# Reshaping a helical minibinder against a phage DNA packaging protein

The target was a phage DNA packaging protein from Lactobacillaceae, or possibly one domain of it. The site was a mostly helical surface that mixed hydrophobic and charged side chains.

Target sequence: MADETDELLDDLKLSLRIDGDDDDSLLNRLLSAARSNIVGKVGNNITGFYDHNDEFNWAVMLLASHWYINRSATDDVERYETPIALEDLTLSLKELYLVAERGVDDGQTDSGISI

Starting minibinder, 64 residues: MSSLIKKILFKMLLSFISLMESFAKSGSGEEVEEEYENHAKIFEKYVKRMIEREKEAEEKKKSQ

Predicted starting complex, target first:
């Protein structure tokens, strides 16, 4: 939602020690890309699953900050790899998502294998 | 209460620790300390809200 987007921008700026608003357009694009990346890995068939989802928002902020740091840094291994801890968190979010999906809607699976 | 929510909380903690380890290896001085403080504030906010929402959900189940 818009209020959560504004909070995430503020958190990302604090994490990156950015003062002022000159980079807001770039930071919002990174946040949007990070959301899409994680949603694509977790799932997008439950309305409201990501609303007020603190574990999702934490993961989004970390991924966006990772990309910002590596976008401006020299090429190294960290630029090309998502941190293992972030991938573990994303997998745990997917586990939560799959449990919720089975409890809400039996008729749709993203894997192509259903119950 | 949920074992899955506890697992997620643990993974959030591990991701925070991993980030702090990265700063400790690369940094020294005042900038590293400030980054720890900023991330600790953010992390605490998200974890506290997640725990509070879990407690509220548990209370609603008891009142069903």
């Amino acid at each position: 939602m818009a209020d959560e987007t504004d909070e995430l921008l503020d958190d990302l700026k604090l994490s990156l020690r950015i003062d002022g608003d000159d980079d807001d357009s770039l930071l919002n694009r990174l946040l949007s890309a990070a959301r899409s990346n994680i949603v694509g890995k977790v799932g997008n068939n439950i309305t409201g699953f990501y609303d007020h989802n603190d574990e999702f928002n934490w993961a989004v902020m970390l991924l966006a900050s990772h990309w910002y740091i590596n976008r401006s840094a020299t090429d190294d291994v960290e630029r090309y790899e998502t941190p293992i801890a972030l991938e573990d968190l994303t997998l745990s979010l997917k586990e939560l998502y799959l449990v919720a999906e089975r409890g809400v809607d039996d008729g749709q699976t993203d894997s192509g294998i259903s119950i | 209460m949920s074992s899955l929510i506890k697992k997620i909380l643990f993974k959030m903690l591990l991701s925070f620790i991993s980030l702090m380890e990265s700063f400790a290896k690369s940094g020294s001085g005042e900038e590293v300390e400030e980054e720890y403080e900023n991330h600790a504030k953010i992390f605490e906010k998200y974890v506290k809200r997640m725990i509070e929402r879990e407690k509220e959900a548990e209370e609603k189940k008891k009142s069903q």

The binder laid two helices across this site, both touching target Trp58. The first ran along target Ala85 to Val99, while the second faced target Glu7, Asp11, Arg17 and Asp54.

All structures were computed, and each outcome reflects a prediction of interface quality, not a measurement. Every trial made substitutions in the template, the best binder so far.

## Trial 1: Positions 15 and 16

Changing serine 15 to alanine and phenylalanine 16 to leucine was predicted to be beneficial, and both entered the template. On the first helix, Ala15 gave up serine's hydrogen bond to target Trp58 but touched target Leu86 as well as Ala85. Binder Leu16 still leaned on that tryptophan, which now hydrogen-bonded to the backbone of binder Met12. Alanine plausibly suited this nonpolar, helical setting.

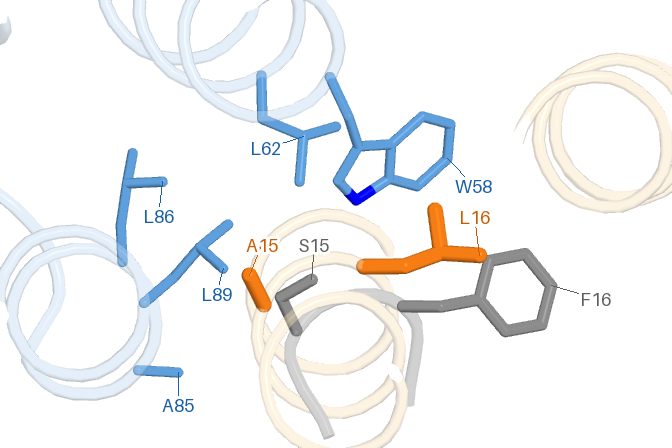
Serine 15 to alanine and phenylalanine 16 to leucine, with old side chains gray, new ones orange, and target residues including Trp58 and Leu86 blue. These views use one predicted model apiece and draw its polar contacts as dashes; some don't hold up in repeat predictions, and the text doesn't count them.

## Trial 2: Positions 23, 27 and 52

With phenylalanine 23 changed to isoleucine, glycine 27 to tyrosine and glutamate 52 to lysine, the modelled interaction got stronger. Ile23 stayed against target Ile69 but left target Leu16, which binder Glu35 now reached. From the loop, Tyr27 grazed target Tyr68 and Ile69, while Lys52 had no lasting partner. These modest shifts did not clearly explain the gain. All three substitutions were kept.

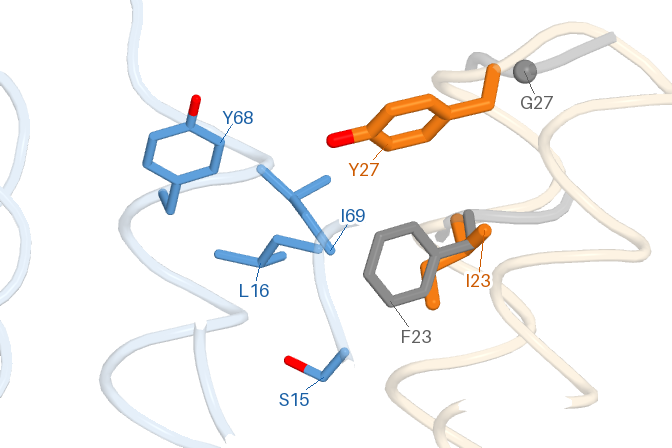
Phenylalanine 23 to isoleucine and glycine 27 to tyrosine, beside target Leu16, Tyr68 and Ile69.

## Trial 3: Positions 45 and 49

Substituting lysine 45 to alanine and arginine 49 to tyrosine was strongly disfavored by the calculation. On the second helix, Lys45 had formed salt bridges with target Glu7 and Asp11, and Arg49 with target Glu7 and Asp54. Alanine reached nothing, and tyrosine merely rested on Asp54. Removing positive charge opposite this acidic patch was the likely cost, and the template stood.

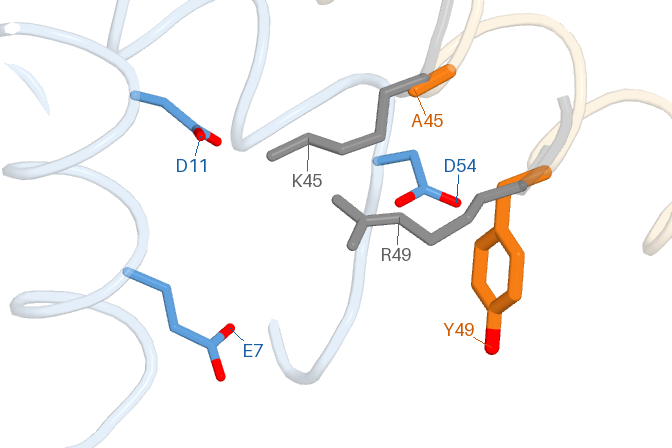
Arginine 49 to tyrosine and lysine 45 to alanine, with target Glu7, Asp11 and Asp54.

## Trial 4: Positions 4, 27 and 46

Leucine 4 to isoleucine, tyrosine 27 to asparagine and tyrosine 46 to phenylalanine together lowered predicted affinity and were dropped. Ile4 lost target Glu95 and only skimmed Leu96, while Asn27 lost the loop's light contact. Phe46 remained against target Asp54, Asn57 and Trp58 but lacked the hydroxyl that had bonded to Asp11. Each position gave something up, so none could be singled out.

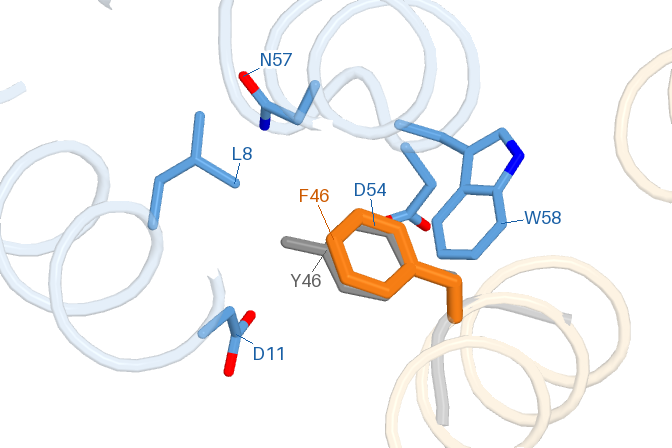
Tyrosine 46 to phenylalanine, among target Asp11, Asp54, Asn57 and Trp58.

## Trial 5: Positions 4 and 31

Changing leucine 4 to tyrosine and glutamate 31 to glutamine was predicted to be deleterious, so neither was kept. Tyr4 held target Leu96 but not Glu95, and binder Ile5 and Ile8 slipped off that leucine. Gln31 still touched target Arg17, without a salt bridge. The larger, more polar tyrosine may have unsettled the start of the first helix.

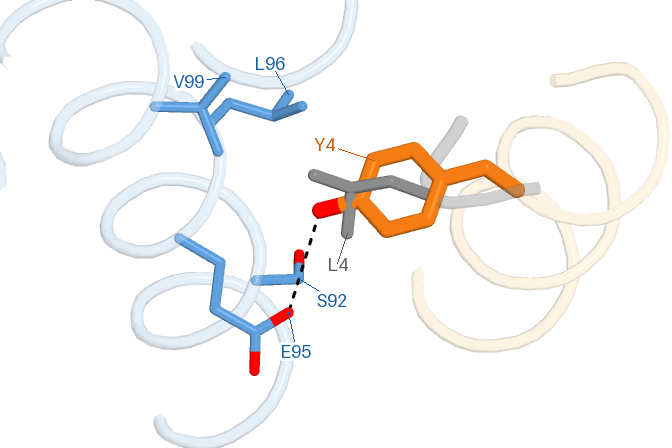
Leucine 4 to tyrosine, near target Glu95, Leu96 and Val99.

## Trial 6: Positions 31, 34 and 35

When glutamate 31 went to isoleucine, glutamate 34 to tyrosine and glutamate 35 to isoleucine, the modelled interaction got weaker. These second-helix glutamates had surrounded target Arg17, with Glu31 and Glu34 forming salt bridges. Of their replacements, only Tyr34 touched it, and Ile35 also lost target Leu16. Lost packing, lost charge or both could have mattered. The template was unchanged.

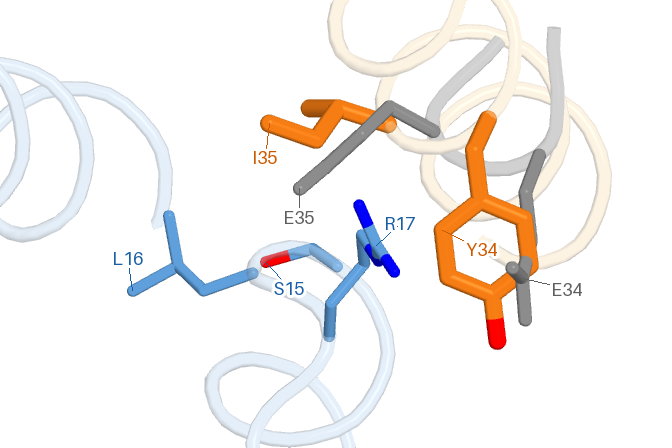
Glutamate 35 to isoleucine and glutamate 34 to tyrosine, beside target Ser15, Leu16 and Arg17.

## Trial 7: Positions 1 and 23

Methionine 1 to leucine with isoleucine 23 to asparagine was predicted to be neutral and was not adopted. Residue 1 had no stable contact in either form, and Asn23 lay against target Ile69 as isoleucine had. Position 23 apparently did not require a hydrophobic side chain.

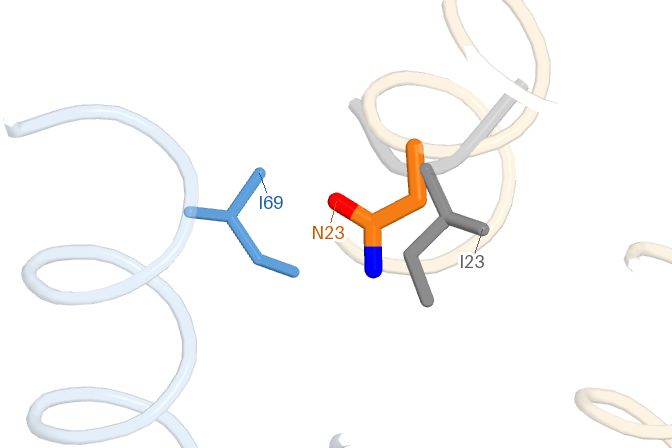
Isoleucine 23 to asparagine, next to target Ile69.

## Trial 8: Positions 8, 35 and 46

Changing isoleucine 8 to threonine, glutamate 35 to methionine and tyrosine 46 to methionine increased predicted affinity, giving a new template. Thr8 kept target Glu55 and Leu96 and hydrogen-bonded to Ser92. Met35 covered target Leu16 and Arg17 as glutamate had, perhaps with a better hydrophobic match. Met46 retained target Asp54, Asn57 and Trp58 but lost the hydrogen bond to Asp11, which was evidently dispensable in this combination.

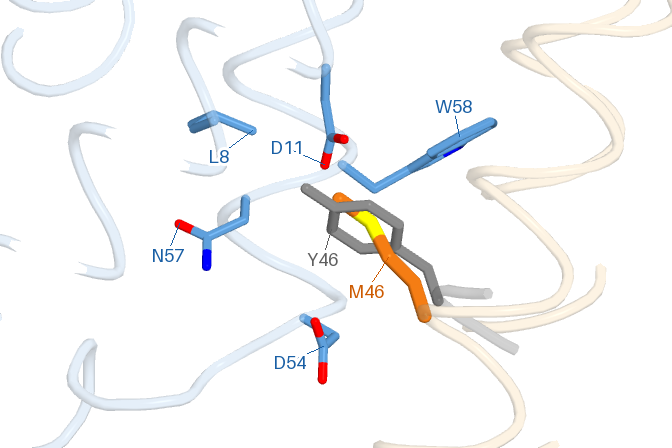
Tyrosine 46 to methionine, among target Asp11, Asp54, Asn57 and Trp58.

## Trial 9: Positions 18, 39 and 53

Serine 18 to glutamate, histidine 39 to tyrosine and arginine 53 to lysine were jointly favored by the calculation and carried forward. Ser18 had hardly reached the target, whereas Glu18 lay against target Pro83 and hydrogen-bonded to the backbone of Ile84, Ala85 and Leu86. Those residues begin a helix, where exposed amide groups welcome a carboxylate.

Tyr39 kept histidine's contact with target Ser15, extended to Met61 and Leu62, and hydrogen-bonded to Ser65. Lys53 preserved a bond to the backbone of target His52. The longer reach at 18, 39 or both probably supplied the gain.

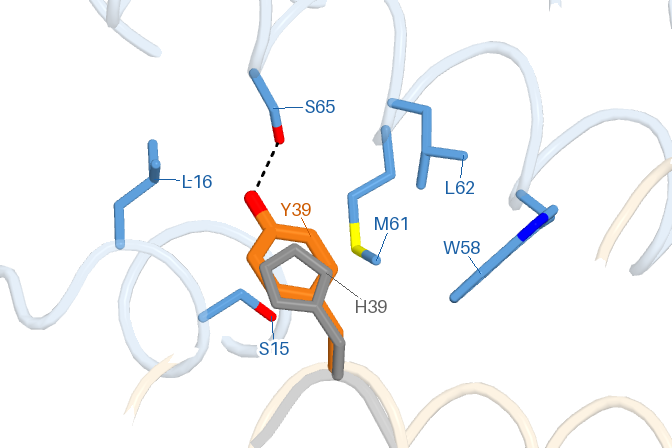
Histidine 39 to tyrosine, with target Ser15, Met61, Leu62 and Ser65.

## Trial 10: Positions 22, 34 and 43

After serine 22 was changed to aspartate, glutamate 34 to methionine and phenylalanine 43 to proline, predicted affinity was much lower. Asp22 gained a hydrogen bond to target His66, while Met34 lost the salt bridge to target Arg17. Pro43 still touched target Trp58, but proline lacks the amide hydrogen a helix relies on and may have strained the second helix. The set was discarded.

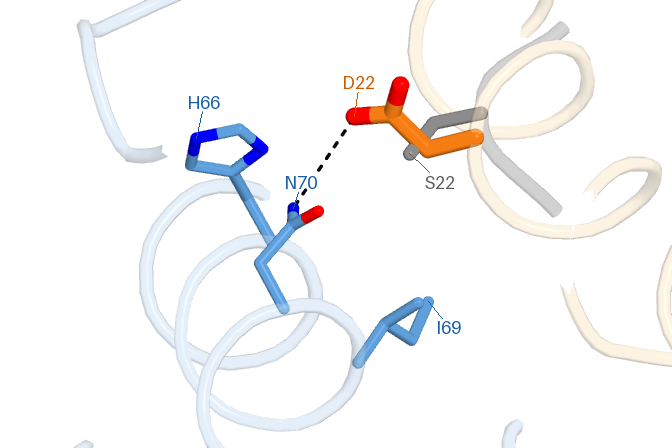
Serine 22 to aspartate, near target His66, Ile69 and Asn70.

## Trial 11: Positions 31 and 49

Glutamate 31 to proline with arginine 49 to lysine made the modelled interaction far weaker, leaving the template in place. Pro31 touched target Arg17 but could not pair with its charge. Lys49 kept the salt bridge to target Asp54 but not Glu7, suggesting that arginine's broader tip spanned the acids better. The first helix also lost contacts with target Glu95 and Leu96.

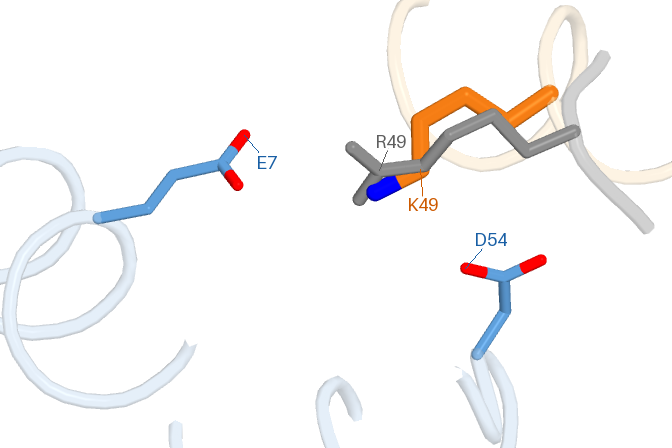
Arginine 49 to lysine, with target Glu7 and Asp54.

## Trial 12: Positions 7, 22 and 46

Changing lysine 7 to asparagine, serine 22 to phenylalanine and methionine 46 to valine left predicted affinity about the same. Asn7 lost the salt bridge to target Glu95, and the short Val46 only brushed target Asp54 and Trp58. Phe22 settled against target His66 and Pro83, possibly offsetting those losses. None was retained.

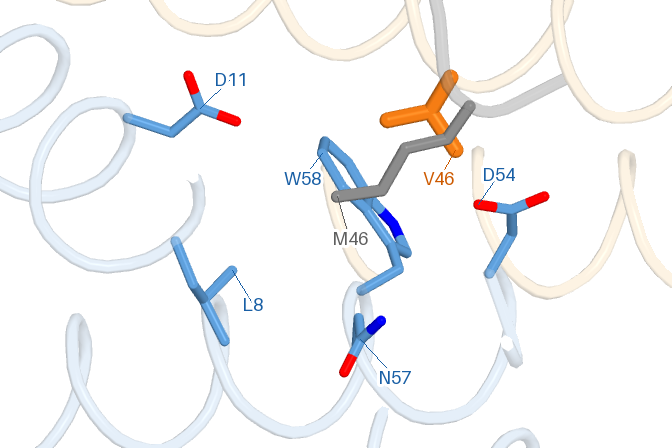
Methionine 46 to valine, near target Asp54, Asn57 and Trp58.

## Trial 13: Positions 31, 34 and 53

Glutamate 31 to glutamine, glutamate 34 to alanine and lysine 53 to glutamine were together predicted to be neutral, and the template stayed. The salt bridges to target Arg17 vanished, though Ala34 still touched it, and Gln53 maintained the bond to target His52's backbone. Those bridges therefore seemed to contribute little, pointing to other causes in trials 5 and 6.

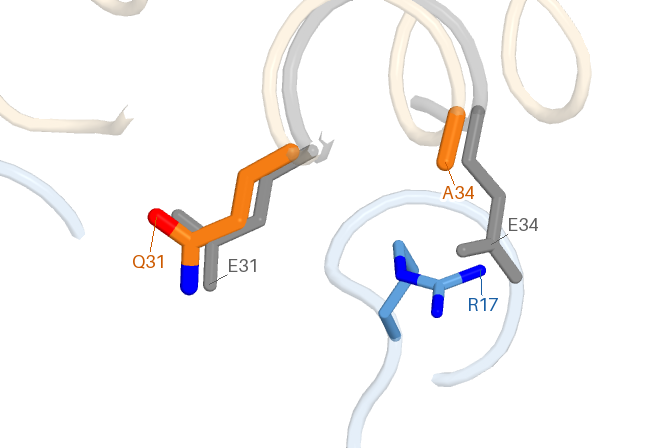
Glutamate 34 to alanine and glutamate 31 to glutamine, beside target Arg17.

## Trial 14: Positions 15, 18 and 35

With alanine 15 changed to proline, glutamate 18 to glutamine and methionine 35 to alanine, predicted affinity decreased sharply. Of glutamate's backbone partners, Gln18 kept only target Ala85, and Ala35 no longer reached target Leu16. Pro15 added contacts with target Leu62 and Ala85 but probably disturbed the first helix, whose start lost its hold on target Leu96. All three were rejected.

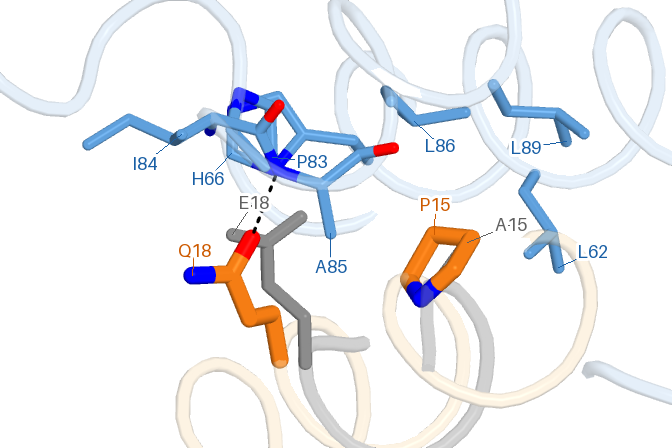
Glutamate 18 to glutamine and alanine 15 to proline, with target Leu62 and Pro83 through Leu86.

## Trial 15: Positions 11, 18 and 19

Lysine 11 to glutamine, glutamate 18 to aspartate and leucine 19 to aspartate were disfavored by the calculation and set aside. Gln11 lost the salt bridge to target Asp88. Asp18 kept the charge but seemed too short to bond to the target backbone. Asp19 scarcely met target Leu62, Ser65 and His66, putting a charge where leucine had supplied nonpolar packing.

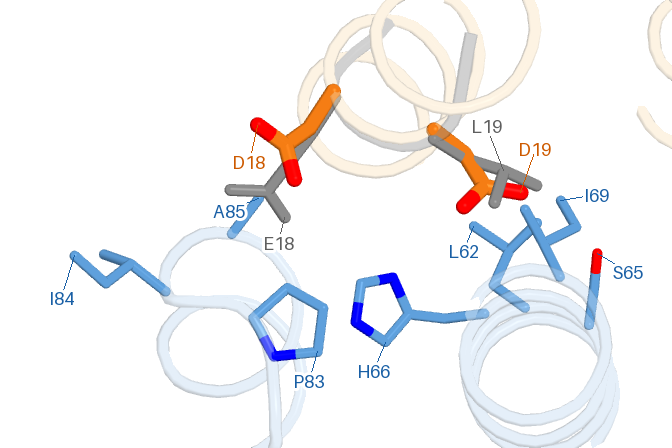
Glutamate 18 to aspartate and leucine 19 to aspartate, near target Leu62, Ser65, His66 and Ala85.

## Trial 16: Positions 27, 34 and 49

Changing tyrosine 27 to valine, glutamate 34 to leucine and arginine 49 to isoleucine was predicted to be deleterious. Val27 loosened the loop's contact with target Ile69, and Leu34 touched target Arg17 without a salt bridge. Ile49 could pair with neither Glu7 nor Asp54 of the target, probably the costlier loss of charge given trial 13. The template was retained.

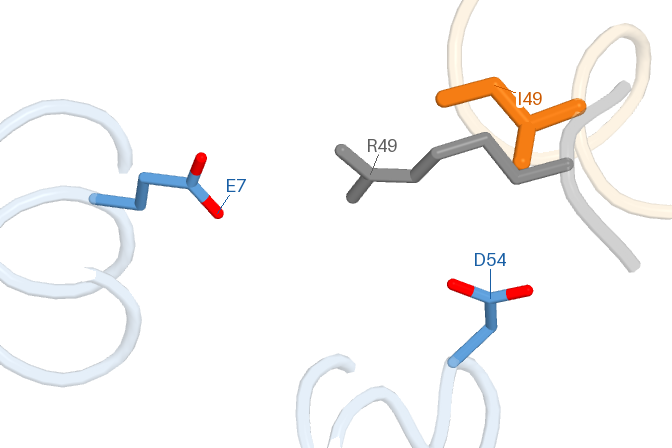
Arginine 49 to isoleucine, with target Glu7 and Asp54.

## Trial 17: Positions 18, 34 and 49

Glutamate 18 to asparagine, glutamate 34 to tyrosine and arginine 49 to lysine weakened the modelled interaction and were not kept. Asn18 touched target Ala85 without bonding to the backbone, Tyr34 lost the salt bridge to target Arg17, and Lys49 again missed target Glu7. The decline was milder than in trial 11, hinting that Pro31 had added to that penalty.

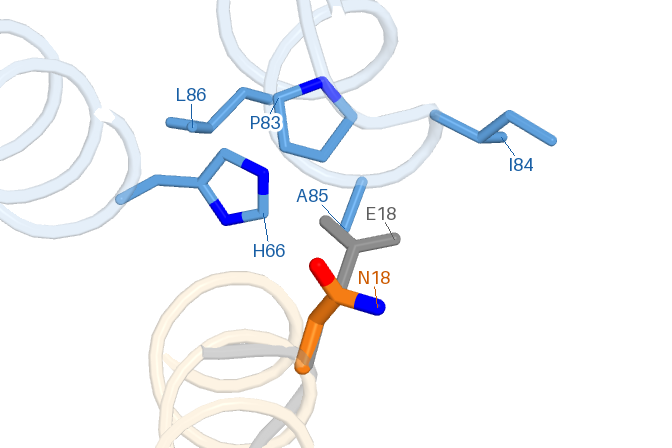
Glutamate 18 to asparagine, beside target His66 and Pro83 through Leu86.

## Trial 18: Positions 4, 8 and 43

Changing leucine 4 to phenylalanine, threonine 8 to isoleucine and phenylalanine 43 to leucine made little difference to predicted affinity, so the template stood. Phe4 kept target Glu95 and Leu96, and Leu43 kept target Trp58. Ile8 lost target Ser92 but held Glu55 and Leu96. These positions appeared to tolerate hydrophobic replacements that preserved most packing.

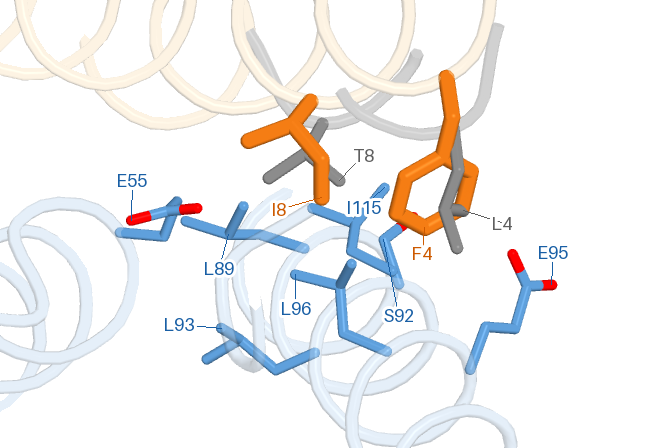
Threonine 8 to isoleucine and leucine 4 to phenylalanine, with target Glu55, Ser92, Glu95 and Leu96.

## The final design

The best design came from trial 9 and combined the substitutions of trials 1, 2, 8 and 9. Its interface was modelled with confidence, and its predicted affinity was far higher than the starting binder's.

Final sequence: MSSLIKKTLFKMLLALIELMESIAKSYSGEEVEEMYENYAKIFEKMVKRMIKKEKEAEEKKKSQ

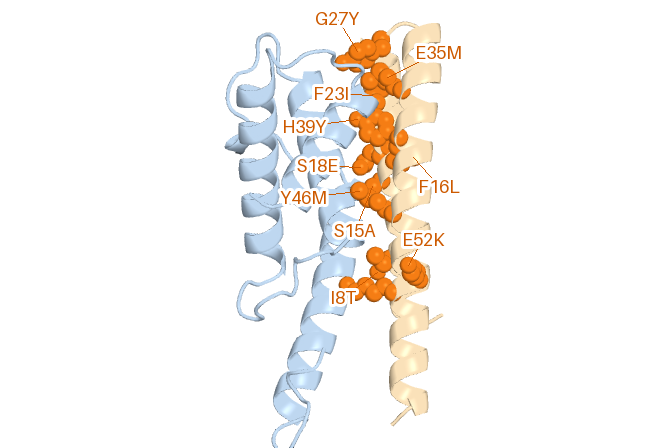
The final complex, with the target pale blue, the binder pale orange and side chains that differ from the start as orange spheres.

## What this target wants from a binder

Because substitutions always came in groups, preferences at single positions remain inferences. The predictions favored a hydrophobic center, with binder Met12, Leu16, Ile42, Phe43 and Met46 around target Trp58, a small Ala15 against target Leu86, and Leu19 against target Leu62. Beside it, they favored a tyrosine at 39 reaching target Met61 and Ser65, and a long side chain at 35, such as methionine, covering target Leu16 and Arg17.

The clearest polar preferences were binder Glu18, capping the target helix that begins at Ile84, and binder Arg49, joining Lys45 at the target's acidic patch of Glu7, Asp11 and Asp54. Every set that replaced Glu18 or Arg49 lowered predicted affinity, even when the charge was conserved.

The calculation was more tolerant at binder positions 23 and 53, and of losing the salt bridges to target Arg17. It disfavored designs that put proline in either helix, placed aspartate at 19, or shortened the side chains at 18, 35 and 49.